Student: The target is a DUF4145 domain-containing protein from Gammaproteobacteria: MRVRNYISLKDREPRQAPDHLPQAIDAAFREGAACLGVGCVNAASTMFRLCVDMAVSDILKDVSGEQPDPRTKRSLGLLIPWLFEKGYLPEELHDLSTCIKDDGNDGAHRGNLSEQDADDLFDFTVVLLEGLYTRKERIRLARIRRNERGKGG

The starting design is an antibody Fv: VH: EVQLQQSGPGLVKPSQTLSLTCAISGDSVSNSSTFWNWIRQSPSRGLEWLGRTRLYFKWVNDYAVSVKSRITINPDTSKNQFSLQLNSVTPEDTAVYYCARIRRLEGQFFIENNLDVWGQGTMVTVSS VL: QAVVTQPASVSGSPGQSITISCTGTSSDVGRIGEVSWYQQHPGKAPKLIIYEDDERPSGISYRFSGSKSGNTASLTISGLQAEDEANYYCSSGLGEISFGGGTKVTVL

How does it sit?

Tutor: All structures and binding changes here are computed, not observed. H: and L: mark the antibody's heavy and light chains, each numbered sequentially, and unprefixed residues are the target's. CDR-H2 lies against Phe84, Glu85, Lys86 and Glu91. From CDR-H3, H:Phe109 and H:Phe110 reach a hydrophobic patch around Leu132. CDR-L3 follows the stretch from Asp62 to Gly65, while light-chain carboxylates pair with Lys136 and Arg143.

Student: What happens with H:Ser32Asn, L:Val29Ile and L:Gly93Ala?

Tutor: Predicted affinity decreases sharply. Originally H:Ser32 grazes Glu91, L:Gly93 grazes Asp62 and Ser64, and L:Val29 has no lasting contact. The variant cannot be placed reliably, and such faint contacts do not explain why.

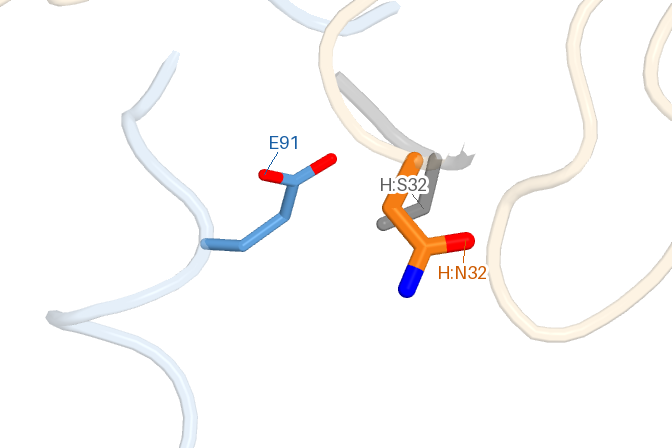
H:Ser32Asn is overlaid on the earlier pose near Glu91, with the old side chain gray, the new orange and the target blue. In every panel, a dashed line is a polar contact in that particular model; the text counts only contacts that most of the models share.

Student: How about H:Val60Pro, H:Phe109Leu and L:Leu94Lys?

Tutor: This design is predicted to bind far more weakly, in a shifted pose. H:Leu109 keeps Pro90 and Gly131 but loses Leu93, Leu128 and Leu132. In CDR-H2, H:Pro60 retains little contact with Glu85, and L:Lys94 gives up packing against Asp62, Val63 and Tyr88. Lost packing is a plausible cause, though no single mutation can be blamed.

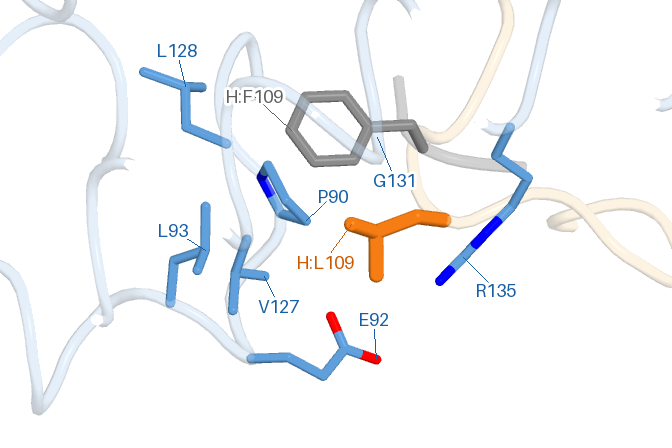
H:Phe109Leu is shown with Pro90, Leu93, Leu128 and Gly131.

Student: And H:Ser33Asp with L:Gly95Asp?

Tutor: That pair is computed to be strongly unfavorable, leaving no dependable pose. H:Ser33 starts without a stable contact, and L:Gly95 just brushes Ser64 and Tyr88. Both mutations bring negative charge toward an acid-rich surface, so repulsion is possible.

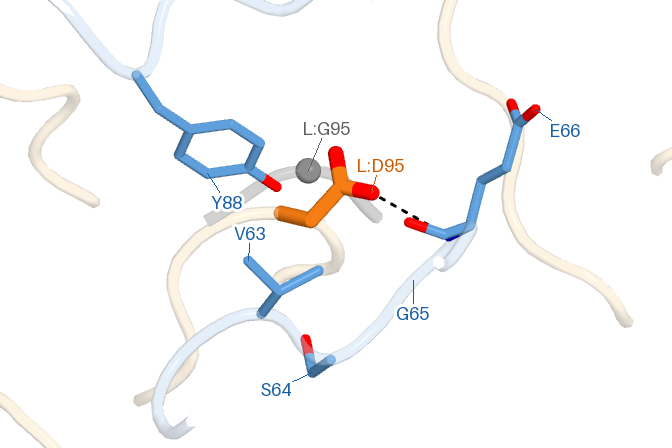
L:Gly95Asp appears beside Val63, Ser64, Glu66 and Tyr88.

Student: What do H:Phe35Arg, H:Val60Ile and H:Phe109Asn do?

Tutor: They bring a large decrease in predicted affinity, and the pose becomes uncertain. The original residues rest against Gly87, Glu85 and the hydrophobic patch, respectively. Replacing both phenylalanines with polar side chains probably sacrifices nonpolar burial.

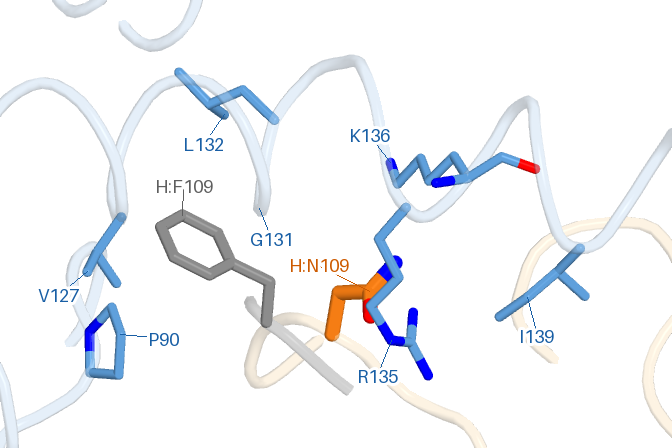
H:Phe109Asn is overlaid on the earlier pose near Pro90, Gly131 and Leu132.

Student: What about H:Phe109Ala, H:Phe110Lys and L:Leu94Ile?

Tutor: The design is predicted to bind more weakly, in a different pose. None of these positions keeps a lasting contact, so the phenylalanines' hold around Leu132 and L:Leu94's backbone bonds to Asp62 and Ser64 disappear. Tiny alanine and charged lysine seem poor matches for that patch.

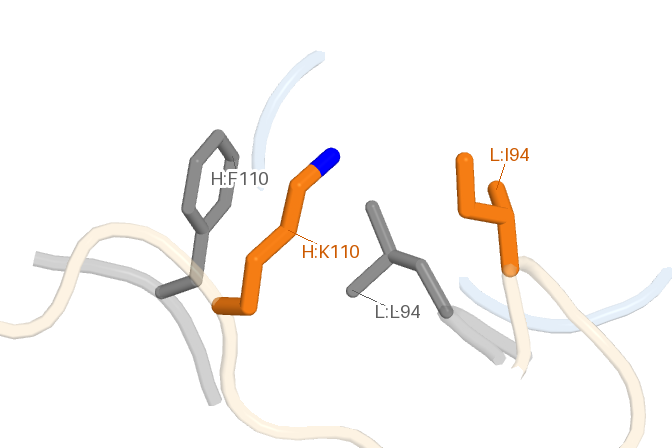
H:Phe110Lys and L:Leu94Ile are shown with the old binder overlaid on the new pose.

Student: What does H:Ile111Val do?

Tutor: Predicted affinity is essentially unchanged, so the starting design stays. This CDR-H3 isoleucine only skims Gly87, and the shorter valine makes no stable contact. Nearby, H:Phe110 gains Tyr88 while H:Gly107 loses its hydrogen bond to Arg135, perhaps an even trade.

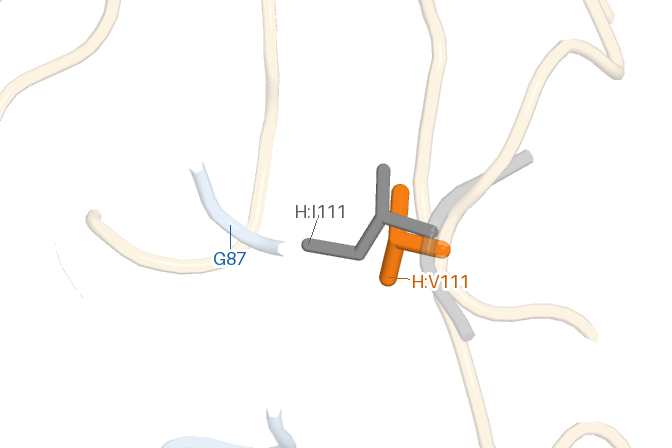
H:Ile111Val is drawn next to Gly87.

Student: How do H:Arg54Lys and L:Leu94Gly fare?

Tutor: They are computed to be highly unfavorable, and no pose is trustworthy. H:Arg54 hydrogen-bonds to the backbone of Phe84 and Glu85 while forming a salt bridge with Glu91. Lysine keeps the charge but lacks arginine's broad array of donors, and glycine removes the side chain lying against Val63 and Tyr88. Either could matter.

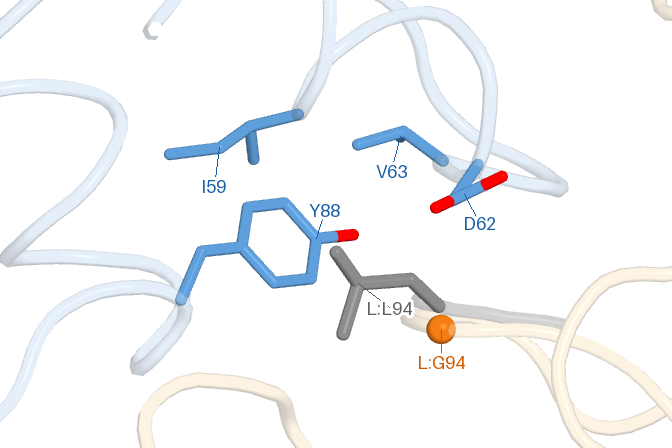
L:Leu94Gly is shown among Ile59, Asp62, Val63 and Tyr88.

Student: What about H:Arg104Lys, H:Leu105Lys and L:Ile32Phe?

Tutor: Predicted affinity increases, making this the best design so far. In CDR-L1, L:Ile32 has no regular contact, whereas phenylalanine nestles against Asp58, Ile59, Asp62 and Leu132, and its backbone bonds to Asp62. In CDR-H3, H:Lys104 trades arginine's Pro90 contact and Glu91 salt bridge for hydrogen bonds to the backbone of Gly87 and Leu89. Neither residue at H:105 engages the target. Both the added burial and the new bonds may help, but their shares cannot be separated.

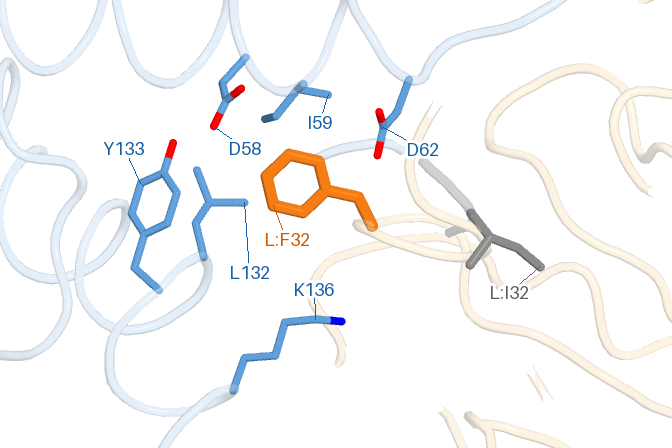
L:Ile32Phe is shown near Asp58, Ile59, Asp62 and Leu132, with the old binder overlaid on the new pose.

Student: Building on that, what does L:Asp54Glu do?

Tutor: It is computed to be about neutral and is not kept. Either acid in this CDR-L2 position lies against Arg143 and forms a salt bridge, suggesting that the flexible arginine accommodates both lengths.

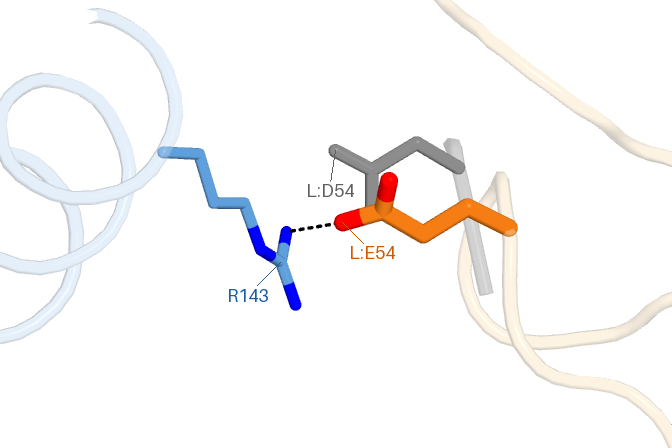
L:Asp54Glu is drawn with Arg143.

Student: And H:Tyr56Arg?

Tutor: That design is predicted to bind more weakly. Tyrosine covers Phe84, Glu85 and Glu91 and hydrogen-bonds to Glu91. Arginine gains a Glu91 salt bridge and a bond to the Phe84 backbone, but H:Arg54 loses those very interactions. The new arginine seems to displace its neighbor while giving up the ring's packing.

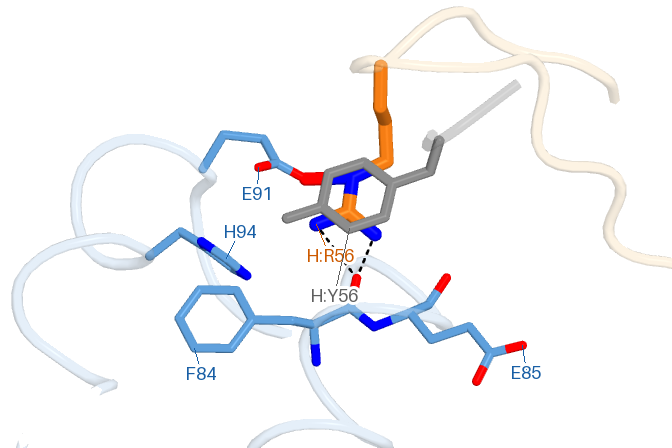
H:Tyr56Arg appears with Phe84, Glu85, Glu91 and His94.

Student: How about H:Val60Ile, H:Gly107Ala and H:Phe109Leu?

Tutor: Predicted affinity decreases. H:Leu109 lets go of Leu89, Leu128 and Leu132, H:Ile60 only grazes Glu85, and the backbone bond from H:107 moves from Glu92 to Arg135. H:Arg54 also loses its Glu91 salt bridge. Thinner coverage of the hydrophobic patch may contribute.

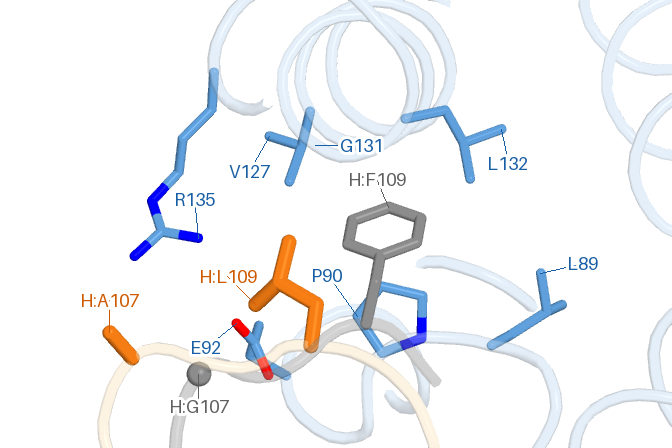
H:Phe109Leu and H:Gly107Ala are shown near Pro90, Glu92, Leu132 and Arg135.

Student: What happens with H:Arg54Tyr?

Tutor: It is computed to be strongly unfavorable. Arginine's backbone bonds and salt bridge give way to glancing contact with Glu85 and Lys86. The pose shifts, and H:Tyr56 loses Phe84 and Glu85. As the only mutation, it suggests that H:Arg54 anchors this loop.

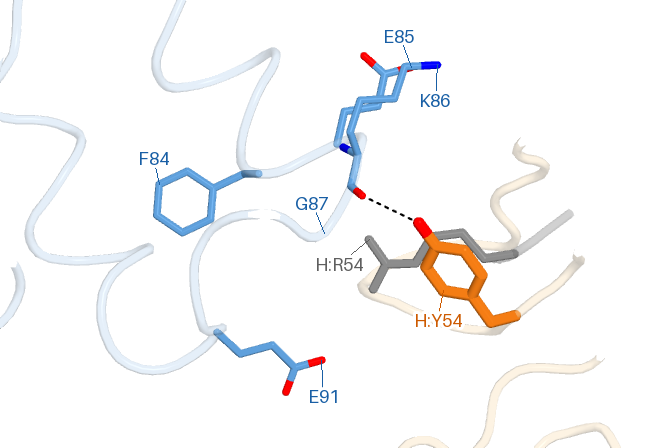
H:Arg54Tyr is drawn among Phe84, Glu85, Lys86 and Glu91.

Student: What about H:Asn31Lys with H:Ser33Arg?

Tutor: This design is predicted to bind more tightly and becomes the best design so far. Neither original CDR-H1 residue holds the target, but H:Arg33 reaches Glu92 to form a salt bridge. H:Lys31 remains unpaired, though it might help through longer-range attraction. Positive charge appears to suit this acidic edge.

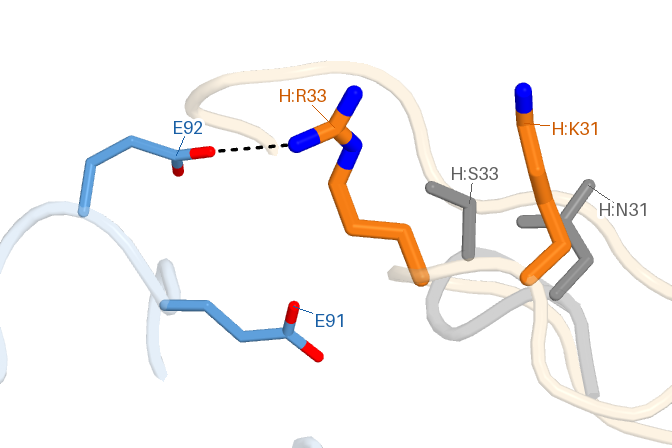
H:Ser33Arg and H:Asn31Lys are shown with Glu91 and Glu92.

Student: What does H:Ile111Val do in this background?

Tutor: Here predicted affinity increases, and the mutation is carried forward. Isoleucine now shares a backbone hydrogen bond with Gly87, which valine keeps while also settling against Gly87 and Tyr88. Elsewhere, H:Asn61 gains a bond to Lys86, and L:Arg31 to the Asp58 backbone. The intervening mutations may have seated the loop where a smaller side chain fits better, so a neutral result need not hold in another background.

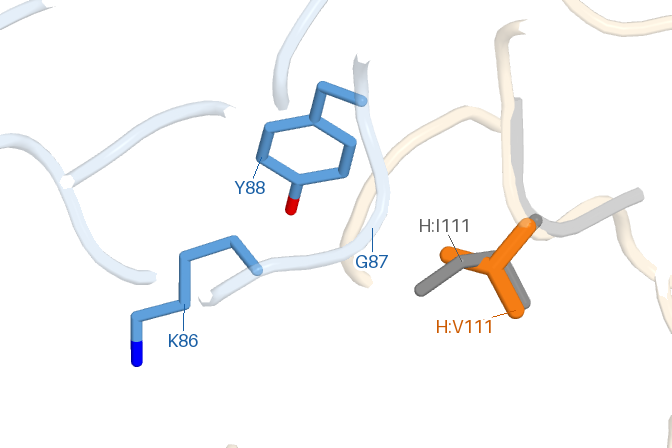
H:Ile111Val appears beside Lys86, Gly87 and Tyr88.

Student: And H:Phe57Glu, H:Asn114Glu and L:Val29Leu?

Tutor: Predicted affinity hardly moves, and they are not adopted. H:Glu57 keeps only a trace of the ring's contact with His94, and the other positions stay clear of the target. L:Arg31 also loses bonds to Asp58 and Asp62, so these contacts may be dispensable.

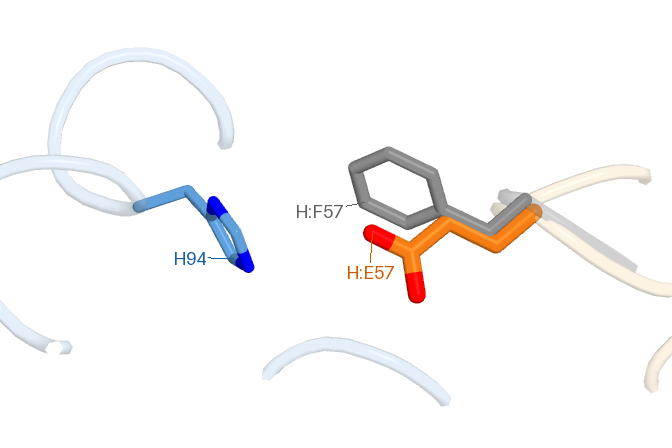
H:Phe57Glu is drawn with His94.

Student: How does H:Phe110Ile fare?

Tutor: It is predicted to bind far more weakly. Phenylalanine spans Ile59, Tyr88 and Leu132, while isoleucine reaches only Tyr88. Hydrophobicity alone seems insufficient here, and the ring's reach is probably what counts.

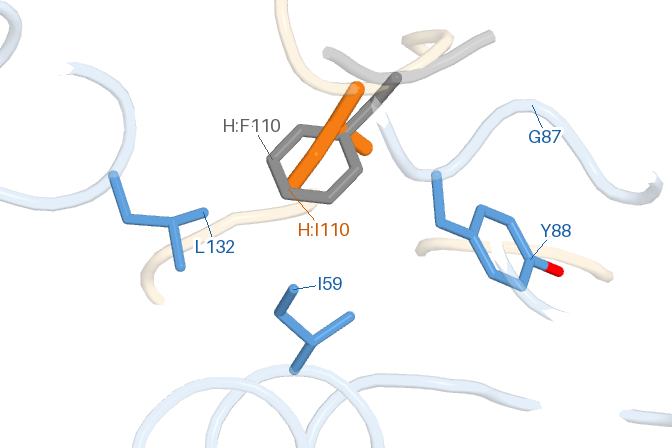
H:Phe110Ile is shown among Ile59, Gly87, Tyr88 and Leu132.

Student: What about H:Phe109Ile, L:Glu34Thr and L:Glu96Leu?

Tutor: Together they are computed to be roughly neutral, so the best design so far stands. H:Ile109 loses packing against Leu89 and Leu128 but keeps Pro90, Gly131, Leu132 and the backbone bond to Leu89. The leucine variants lose Leu132, which might explain the difference, although their other mutations differ too. L:Thr34 drops the Lys136 salt bridge, while L:Leu96 retains the backbone bond to Ser64 and adds packing there. Gains and losses may cancel.

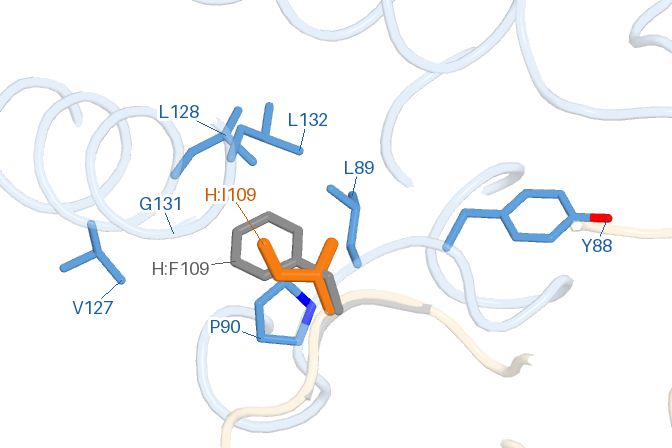
H:Phe109Ile appears with Leu89, Pro90, Leu128, Gly131 and Leu132.

Student: Which design is best overall?

Tutor: The one combining H:Asn31Lys, H:Ser33Arg, H:Arg104Lys, H:Leu105Lys, H:Ile111Val and L:Ile32Phe: VH: EVQLQQSGPGLVKPSQTLSLTCAISGDSVSKSRTFWNWIRQSPSRGLEWLGRTRLYFKWVNDYAVSVKSRITINPDTSKNQFSLQLNSVTPEDTAVYYCARIRKKEGQFFVENNLDVWGQGTMVTVSS VL: QAVVTQPASVSGSPGQSITISCTGTSSDVGRFGEVSWYQQHPGKAPKLIIYEDDERPSGISYRFSGSKSGNTASLTISGLQAEDEANYYCSSGLGEISFGGGTKVTVL

Its interface is modelled with confidence, and it is predicted to bind far more tightly than the starting design.

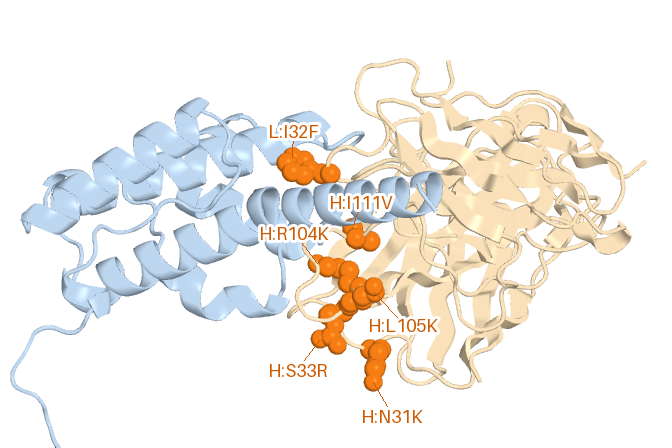
The final complex shows the target in pale blue, the binder in pale orange and the mutated side chains as orange spheres.

Student: So what does this target want from a binder?

Tutor: The predictions favor broad hydrophobic coverage around Ile59, Tyr88, Pro90 and Leu132. That means phenylalanine at H:110, probably another at L:32, and phenylalanine or possibly isoleucine at H:109. Around Phe84, Glu85 and Glu91, they favor arginine at H:54 beside tyrosine at H:56. The best design also offers arginine at H:33 to Glu92, lysine at H:104 to the backbone of Gly87 and Leu89, and a compact valine at H:111. Either acid at L:54 suits Arg143.

They argue against replacing H:Arg54, crowding it with a neighboring arginine, or swapping H:Phe110 for a shorter side chain. Less certainly, since these mutations come in groups, they discourage tiny or polar residues at H:109, replacing L:Leu94, and adding aspartates at H:33 and L:95, near the target's own acids.